# Minibinder design against a ricin B lectin domain-containing protein

The target was a ricin B lectin domain-containing protein from Hydnomerulius pinastri MD-312.

Target sequence: MSVTIPTGTYLIKNANDGSYMTVANTGGAGIAVTLDYGTNTSGEIWNVTPTANGGYTIQNYGNGYFLTPSGTGVTTEDANHTWLIPTNSQIVYTFSIQDASSVANGLGMDSQTTGTPVLYEALSNNDNRQCWYFLAKEPVGA

Starting binder sequence: MKKTKAIYIGDEDDLNFKYTKKVVEKIIKKYKLKDDVKLFFAADDDGNAYLVIGYDEEIEFDEFDAN

All structures and changes in binding described here were predicted computationally, not measured in the lab.

## E12→Q

Binder loop residue E12 formed a hydrogen bond with target Y20 and a backbone hydrogen bond with target K13. With glutamine in its place, the design outperformed the starting sequence in silico.

Q12 kept both interactions and added a backbone hydrogen bond with target Y20, and neighboring binder D13 also gained a hydrogen bond to that tyrosine. Glutamine has about the reach of glutamate but is neutral and can donate hydrogen bonds, which may have helped this acidic loop settle against the target. This design became the parent sequence for further mutations.

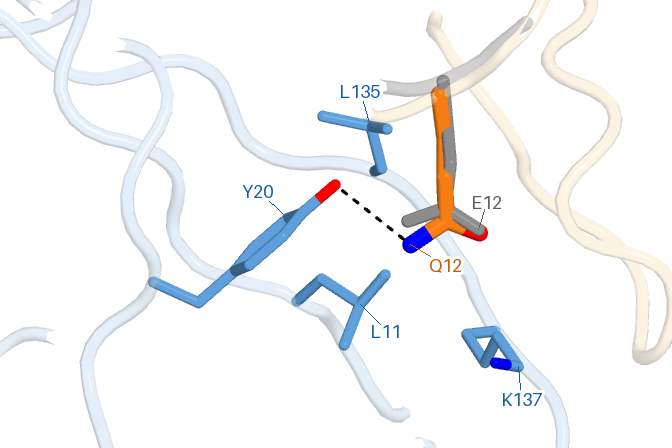
E12→Q, with the old side chain in gray, the new one in orange and target L11, Y20, L135 and K137 in blue. Dashes in these pictures mark polar contacts in a single prediction; only those that persist from model to model count as bonds in the text.

## D35→S

D35, in the loop before the binder's second strand, shared a backbone-to-backbone hydrogen bond with target M1. The serine design ranked about level with the parent sequence and was not kept. S35 made the same bond, as might be expected of an interaction that uses no side-chain atoms.

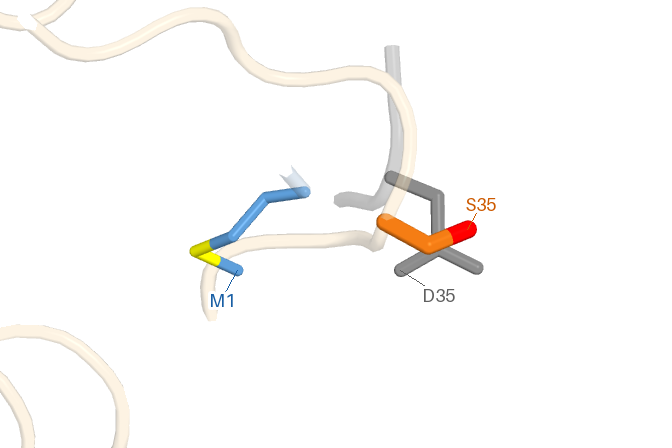
D35→S beside target M1.

## F41→W and A43→M

Both positions lay in the binder's second strand and paired with the backbone of target A136. F41 rested against target Y93, Y133 and L135, and A43 against L135. Enlarging both left predicted binding essentially unchanged, and the parent sequence stayed.

The new residues kept those contacts. W41 also reached target V3 and hydrogen-bonded to the backbone of target Y93, while M43 reached target L11. Binder L15, F17 and T20 gained contacts too, but hydrogen bonds from binder D13, D35 and L39 to target Y20, M1 and S2, respectively, disappeared. The gains and losses may have offset each other.

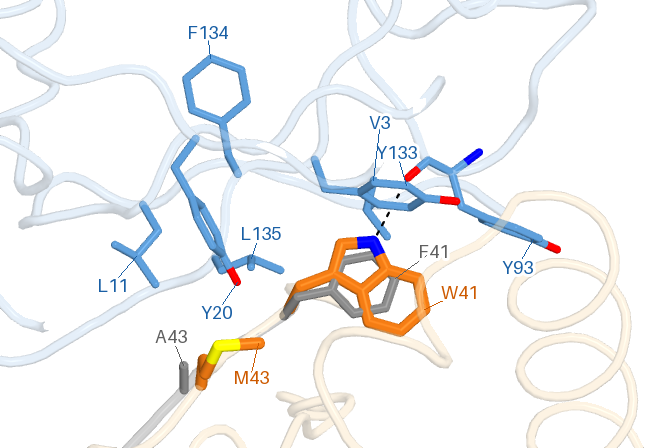
F41→W and A43→M among target V3, L11, Y20, Y93, Y133, F134 and L135.

## L15→K

Binder loop residue L15 lay against target K13. Changing it to lysine gave neither a better nor a poorer predicted binder, and the mutation was dropped.

K15 had no consistent partner, perhaps because its positive charge disfavored a place beside target K13. Binder F17 picked up contacts with target K13, Y133 and L135, which may have compensated for this and for contacts lost by binder T20, D35 and K38.

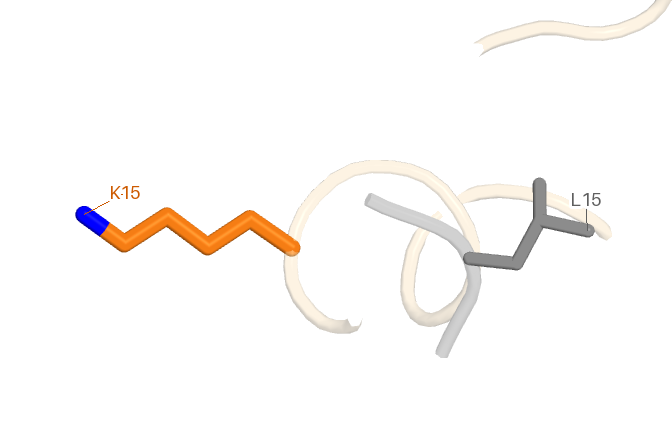
L15→K, with the old binder superimposed on the new pose and no target residue near enough to be drawn.

## L33→F

L33, in the loop after the binder's first helix, touched target M1. The phenylalanine design performed much like the parent sequence in silico and was not carried forward.

The ring only grazed target M1. Binder K34 and V37 gained backbone pairing with target M1 and S2, respectively, and binder F17 reached target N16, but these additions brought no evident advantage.

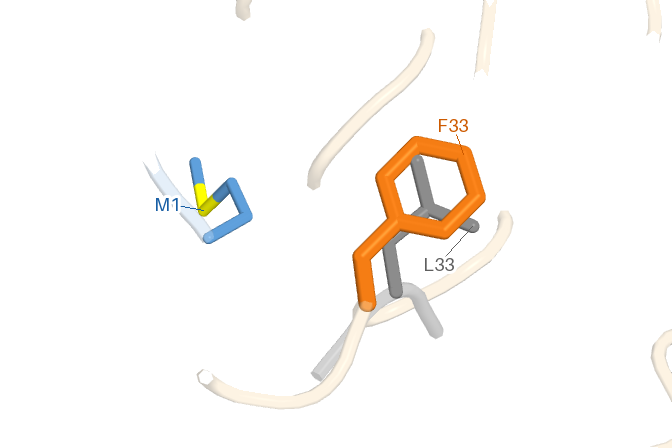
L33→F next to target M1.

## F17→Q and A43→P

F17, in the binder's first helix, contacted target A15 and I91. A43, in the second strand, touched target L135 and paired with the backbone of target A136. The design carrying both mutations ranked far lower than the parent sequence and was discarded.

It could not be placed reliably on the target, so its contacts were unknown. Proline lacks an amide hydrogen and fits poorly within a strand, so P43 may have disrupted the pairing, while polar Q17 may have suited the nonpolar patch poorly. Neither mutation was tested alone, and the loss could not be assigned to one of them.

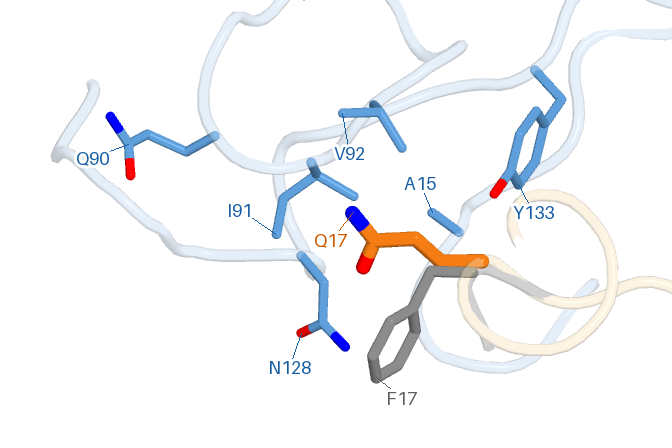
F17→Q, with the variant superimposed on the earlier design's pose near target A15, Q90, I91, V92, N128 and Y133.

## L39→R

L39, in the binder's second strand, set its side chain against target M1 and V3 while its backbone paired with target S2 and T4. With arginine there, the design was expected to be a much weaker binder, and the parent sequence was retained.

No dependable arrangement of the complex emerged. A long, charged side chain probably could not be accommodated among these hydrophobic neighbors, and it may have pulled the backbone pairing apart as well.

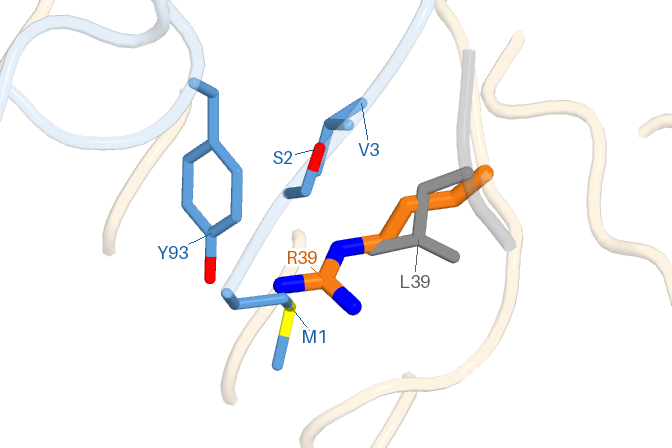
L39→R with target M1, S2, V3 and Y93.

## L39→I

The same binder leucine, which touched target M1 and V3 and paired with S2 and T4, was next changed to isoleucine. This design ranked about the same as the parent sequence and did not replace it.

I39 preserved those interactions and also touched target Y93, and binder V37 gained backbone pairing with target S2. Set beside the arginine result, this suggested that hydrophobic character mattered more here than exact shape.

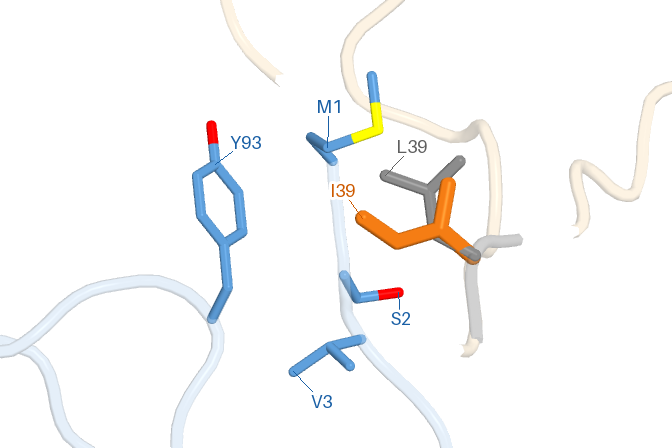
L39→I with target M1, S2, V3 and Y93.

## L15→Y and D35→F

These mutations put aromatic rings in two binder loops, where L15 had touched target K13 and D35 had bonded to the backbone of target M1. The design underperformed the parent sequence in silico, and neither mutation was kept.

Y15 lay against target N16 and D17 instead of K13, while F35 retained the backbone bond. Binder D14 and F17 gained contacts with target K13, and binder Q12 with target K137, but binder T20 lost its contact with target Y133. The rearrangement around position 15 may have been unfavorable, although the contacts did not clearly explain the decline or show which mutation caused it.

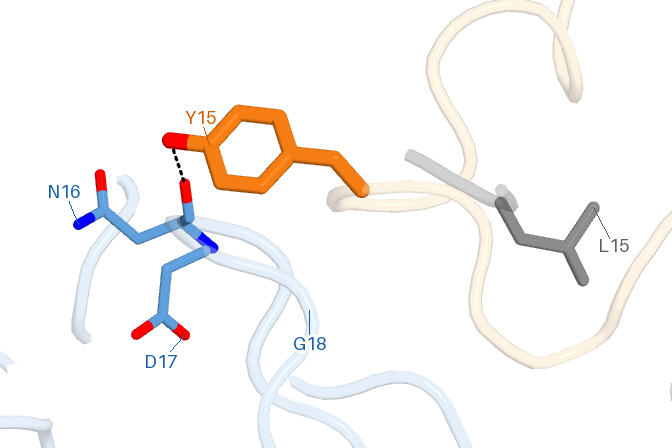
L15→Y near target N16, D17 and G18, with the old binder superimposed on the new pose.

## F17→P

Binder F17, near the start of the first helix and in contact with target A15 and I91, was changed to proline. The result was a better predicted binder and became the parent sequence, now carrying Q12 and P17.

P17 touched the same target residues, and the only other change was that binder V37 lost contact with target M1, so the contacts did not account for the gain. Proline is often favorable in the first turn of a helix, and it may have steadied this segment while still offering a compact nonpolar surface.

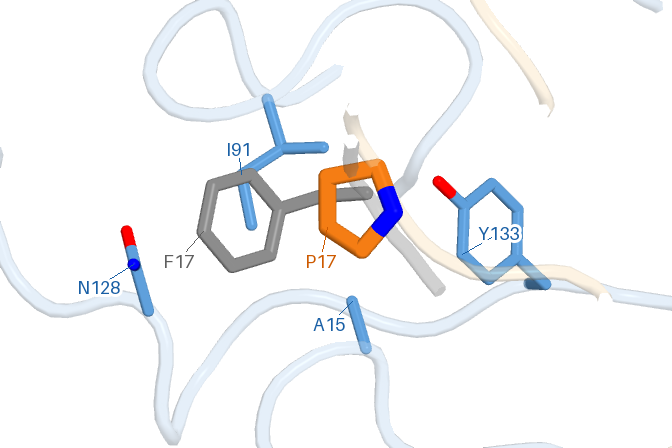
F17→P beside target A15, I91, N128 and Y133.

## F40→Y

F40, in the binder's second strand, rested on target P6 and A136. Tyrosine made no appreciable difference to the ranking and was not adopted. Y40 had the same partners, which suggested that the ring supplied the useful contact and the hydroxyl added little.

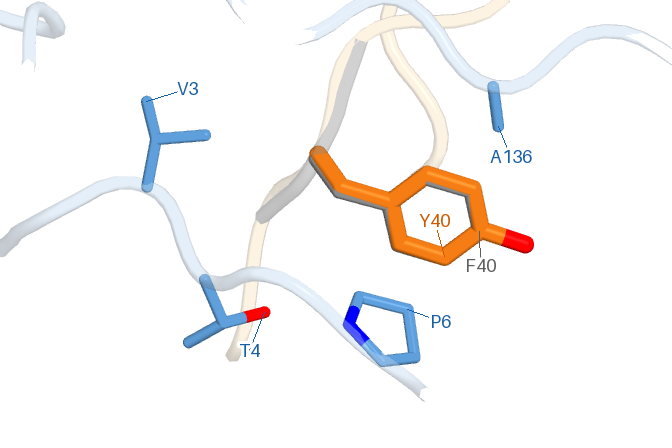
F40→Y with target V3, T4, P6 and A136.

## D45→F

D45, in the loop after the binder's second strand, touched target V140. The phenylalanine design was on a par with the parent sequence in silico and was set aside.

F45 stayed against target V140 and added a backbone hydrogen bond with target N40, while binder Q12 gained a hydrogen bond to target K137. A larger hydrophobic surface next to the valine apparently offered no net benefit.

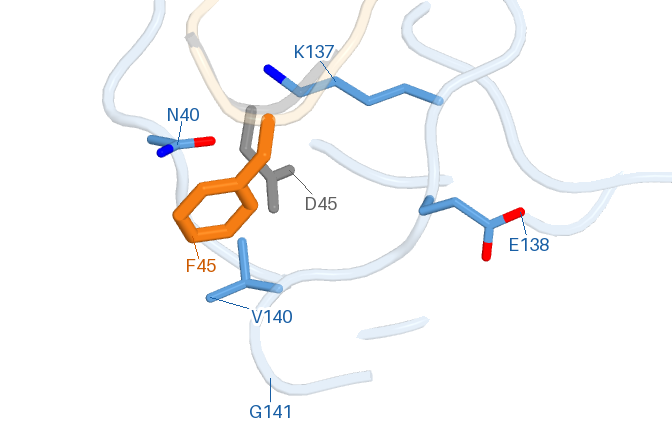
D45→F near target N40, K137, E138, V140 and G141.

## D45→N

Binder D45, still in contact with target V140, was then replaced by its neutral counterpart, asparagine. Predicted binding hardly moved, and the parent sequence kept its aspartate.

Like phenylalanine, N45 touched target V140 and made a backbone hydrogen bond with target N40. Similar results for acidic, aromatic and neutral polar residues pointed to a permissive position.

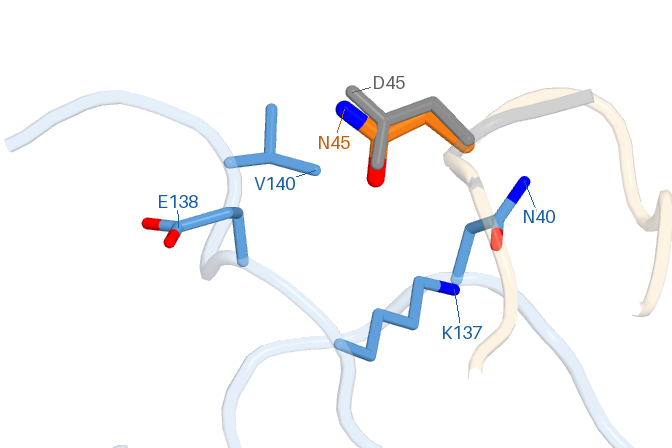
D45→N near target N40, K137, E138 and V140.

## E25→D

E25, in the binder's first helix, made only marginal contact with target Y93. Shortening it to aspartate left the design ranked alongside the parent sequence, which remained in place.

D25 hydrogen-bonded to target Y93, and binder V37 regained contact with target M1. The new bond may have been worth little because it replaced similar bonds to water, or because aspartate is less favorable in a helix.

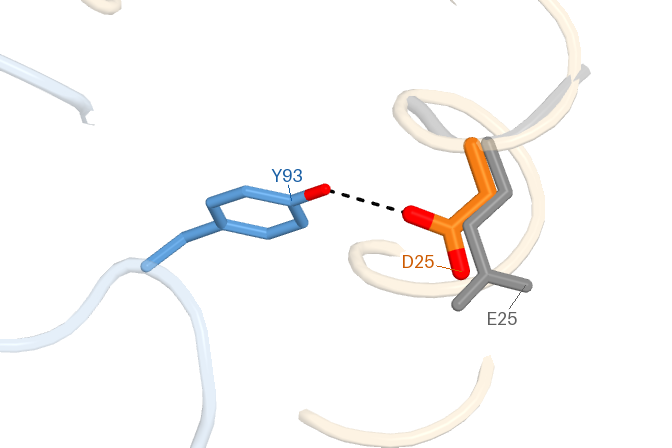
E25→D beside target Y93.

## P17→W

Binder P17, which sat against target A15 and I91, was exchanged for tryptophan. This design was a poorer predicted binder than the parent sequence, so proline stayed.

W17 kept both contacts and added a backbone-to-backbone hydrogen bond with target A15. Binder L15 also engaged target K13, and binder E25 leaned on target Y93. These added contacts did not explain the decline. Both large aromatic residues ranked below proline here, consistent with backbone restraint or compactness mattering more than side-chain area.

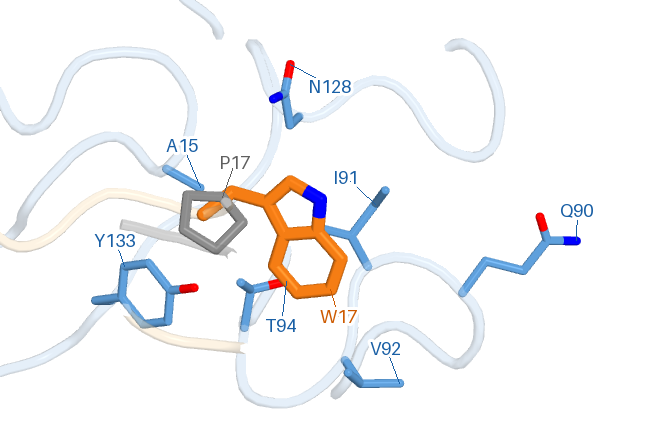
P17→W among target A15, Q90, I91, V92, T94, N128 and Y133.

## G54→I and A66→P

Neither G54, in the binder's third strand, nor A66, in its C-terminal loop, had any sustained contact with the target. With both mutations, the design ranked higher and became the parent sequence.

I54 only brushed target T4, and P66 still had no regular partner. Elsewhere, binder V37 paired with the backbone of target S2 and binder F40 reached target T4. Binder L39 lost its contact with target V3 and a hydrogen bond to T4, although its backbone pairing held.

The benefit may have been indirect. Isoleucine favors a strand far more than glycine does, and proline restricts a loop, so either could have firmed up the binder. Their separate contributions were not tested.

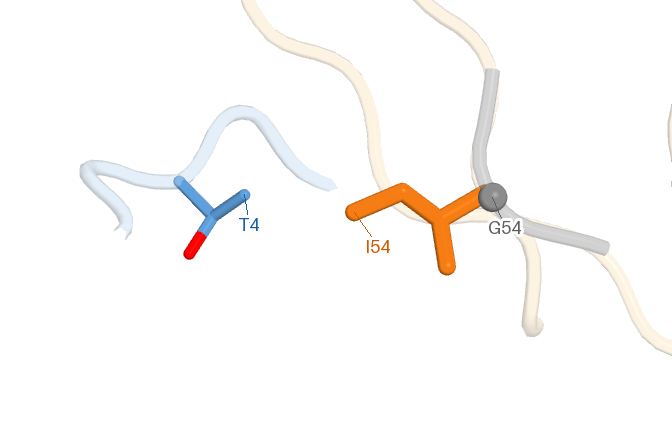
G54→I near target T4.

## L39→V

In the updated parent sequence, binder L39 touched target M1 and paired with the backbone of target S2 and T4. The valine design was expected to bind about equally well and was not taken forward.

V39 kept these interactions and restored the contact with target V3 and the additional hydrogen bond to T4. Binder K34 gained backbone pairing with target M1, while binder F40 and F41 lost contact with target T4 and Y133, respectively. Once again, the site seemed to accept a different branched aliphatic residue.

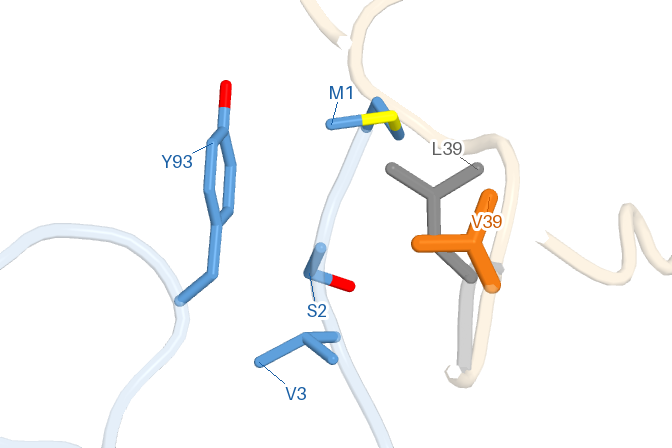
L39→V with target M1, S2, V3 and Y93.

## The final design and what the target favored

The best design combined E12→Q, F17→P, G54→I and A66→P. It ranked far higher than the starting sequence, and its interface was predicted with confidence.

Final binder sequence: MKKTKAIYIGDQDDLNPKYTKKVVEKIIKKYKLKDDVKLFFAADDDGNAYLVIIYDEEIEFDEFDPN

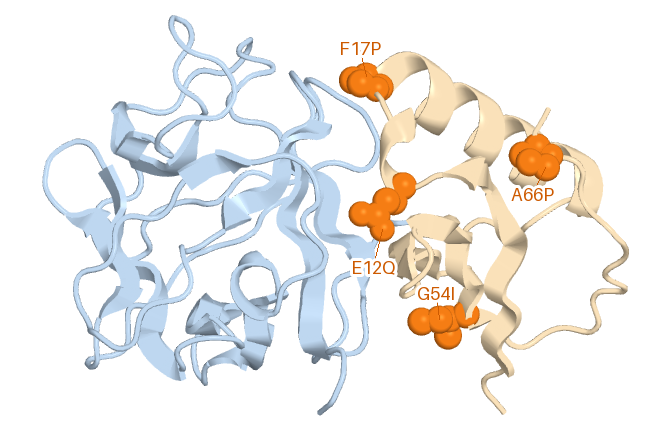
The whole final complex, with the target in pale blue, the binder in pale orange and the side chains that differ from the start as orange spheres.

The predictions favored an interface built on the binder's second strand and the loop before it. The backbones of binder D35, V37 and L39 paired with target M1, S2 and T4, and those of binder F41 and A43 with target A136. Along this strand, leucine, isoleucine and valine served about equally at position 39, as did phenylalanine and tyrosine at position 40, over target P6 and A136. An aromatic ring at position 41 met target Y93, Y133 and L135. Alanines sufficed at positions 42 and 43, and enlarging 41 and 43 together brought no gain.

The binder's first helix supplied a second contact surface, with P17, T20, K21, V24 and I28 against target I91, Y133, V92, Y93 and M1, respectively. The predictions preferred proline to a large aromatic residue at binder position 17, and glutamine to glutamate at loop position 12, beside target K13 and Y20. They also favored binder I54 and P66 as a pair, possibly as support for the fold, while single mutations at binder positions 15, 25, 33, 35 and 45 made little difference.

The predictions argued most strongly against arginine at binder position 39 and against Q17 combined with P43, and also disfavored Y15 combined with F35. Extra contacts alone were a poor guide to rank. The favored designs kept the strand's backbone available for pairing and its target-facing hydrophobic residues in place, and added a neutral hydrogen-bonding residue by target Y20 and residues likely to restrain the binder's shape.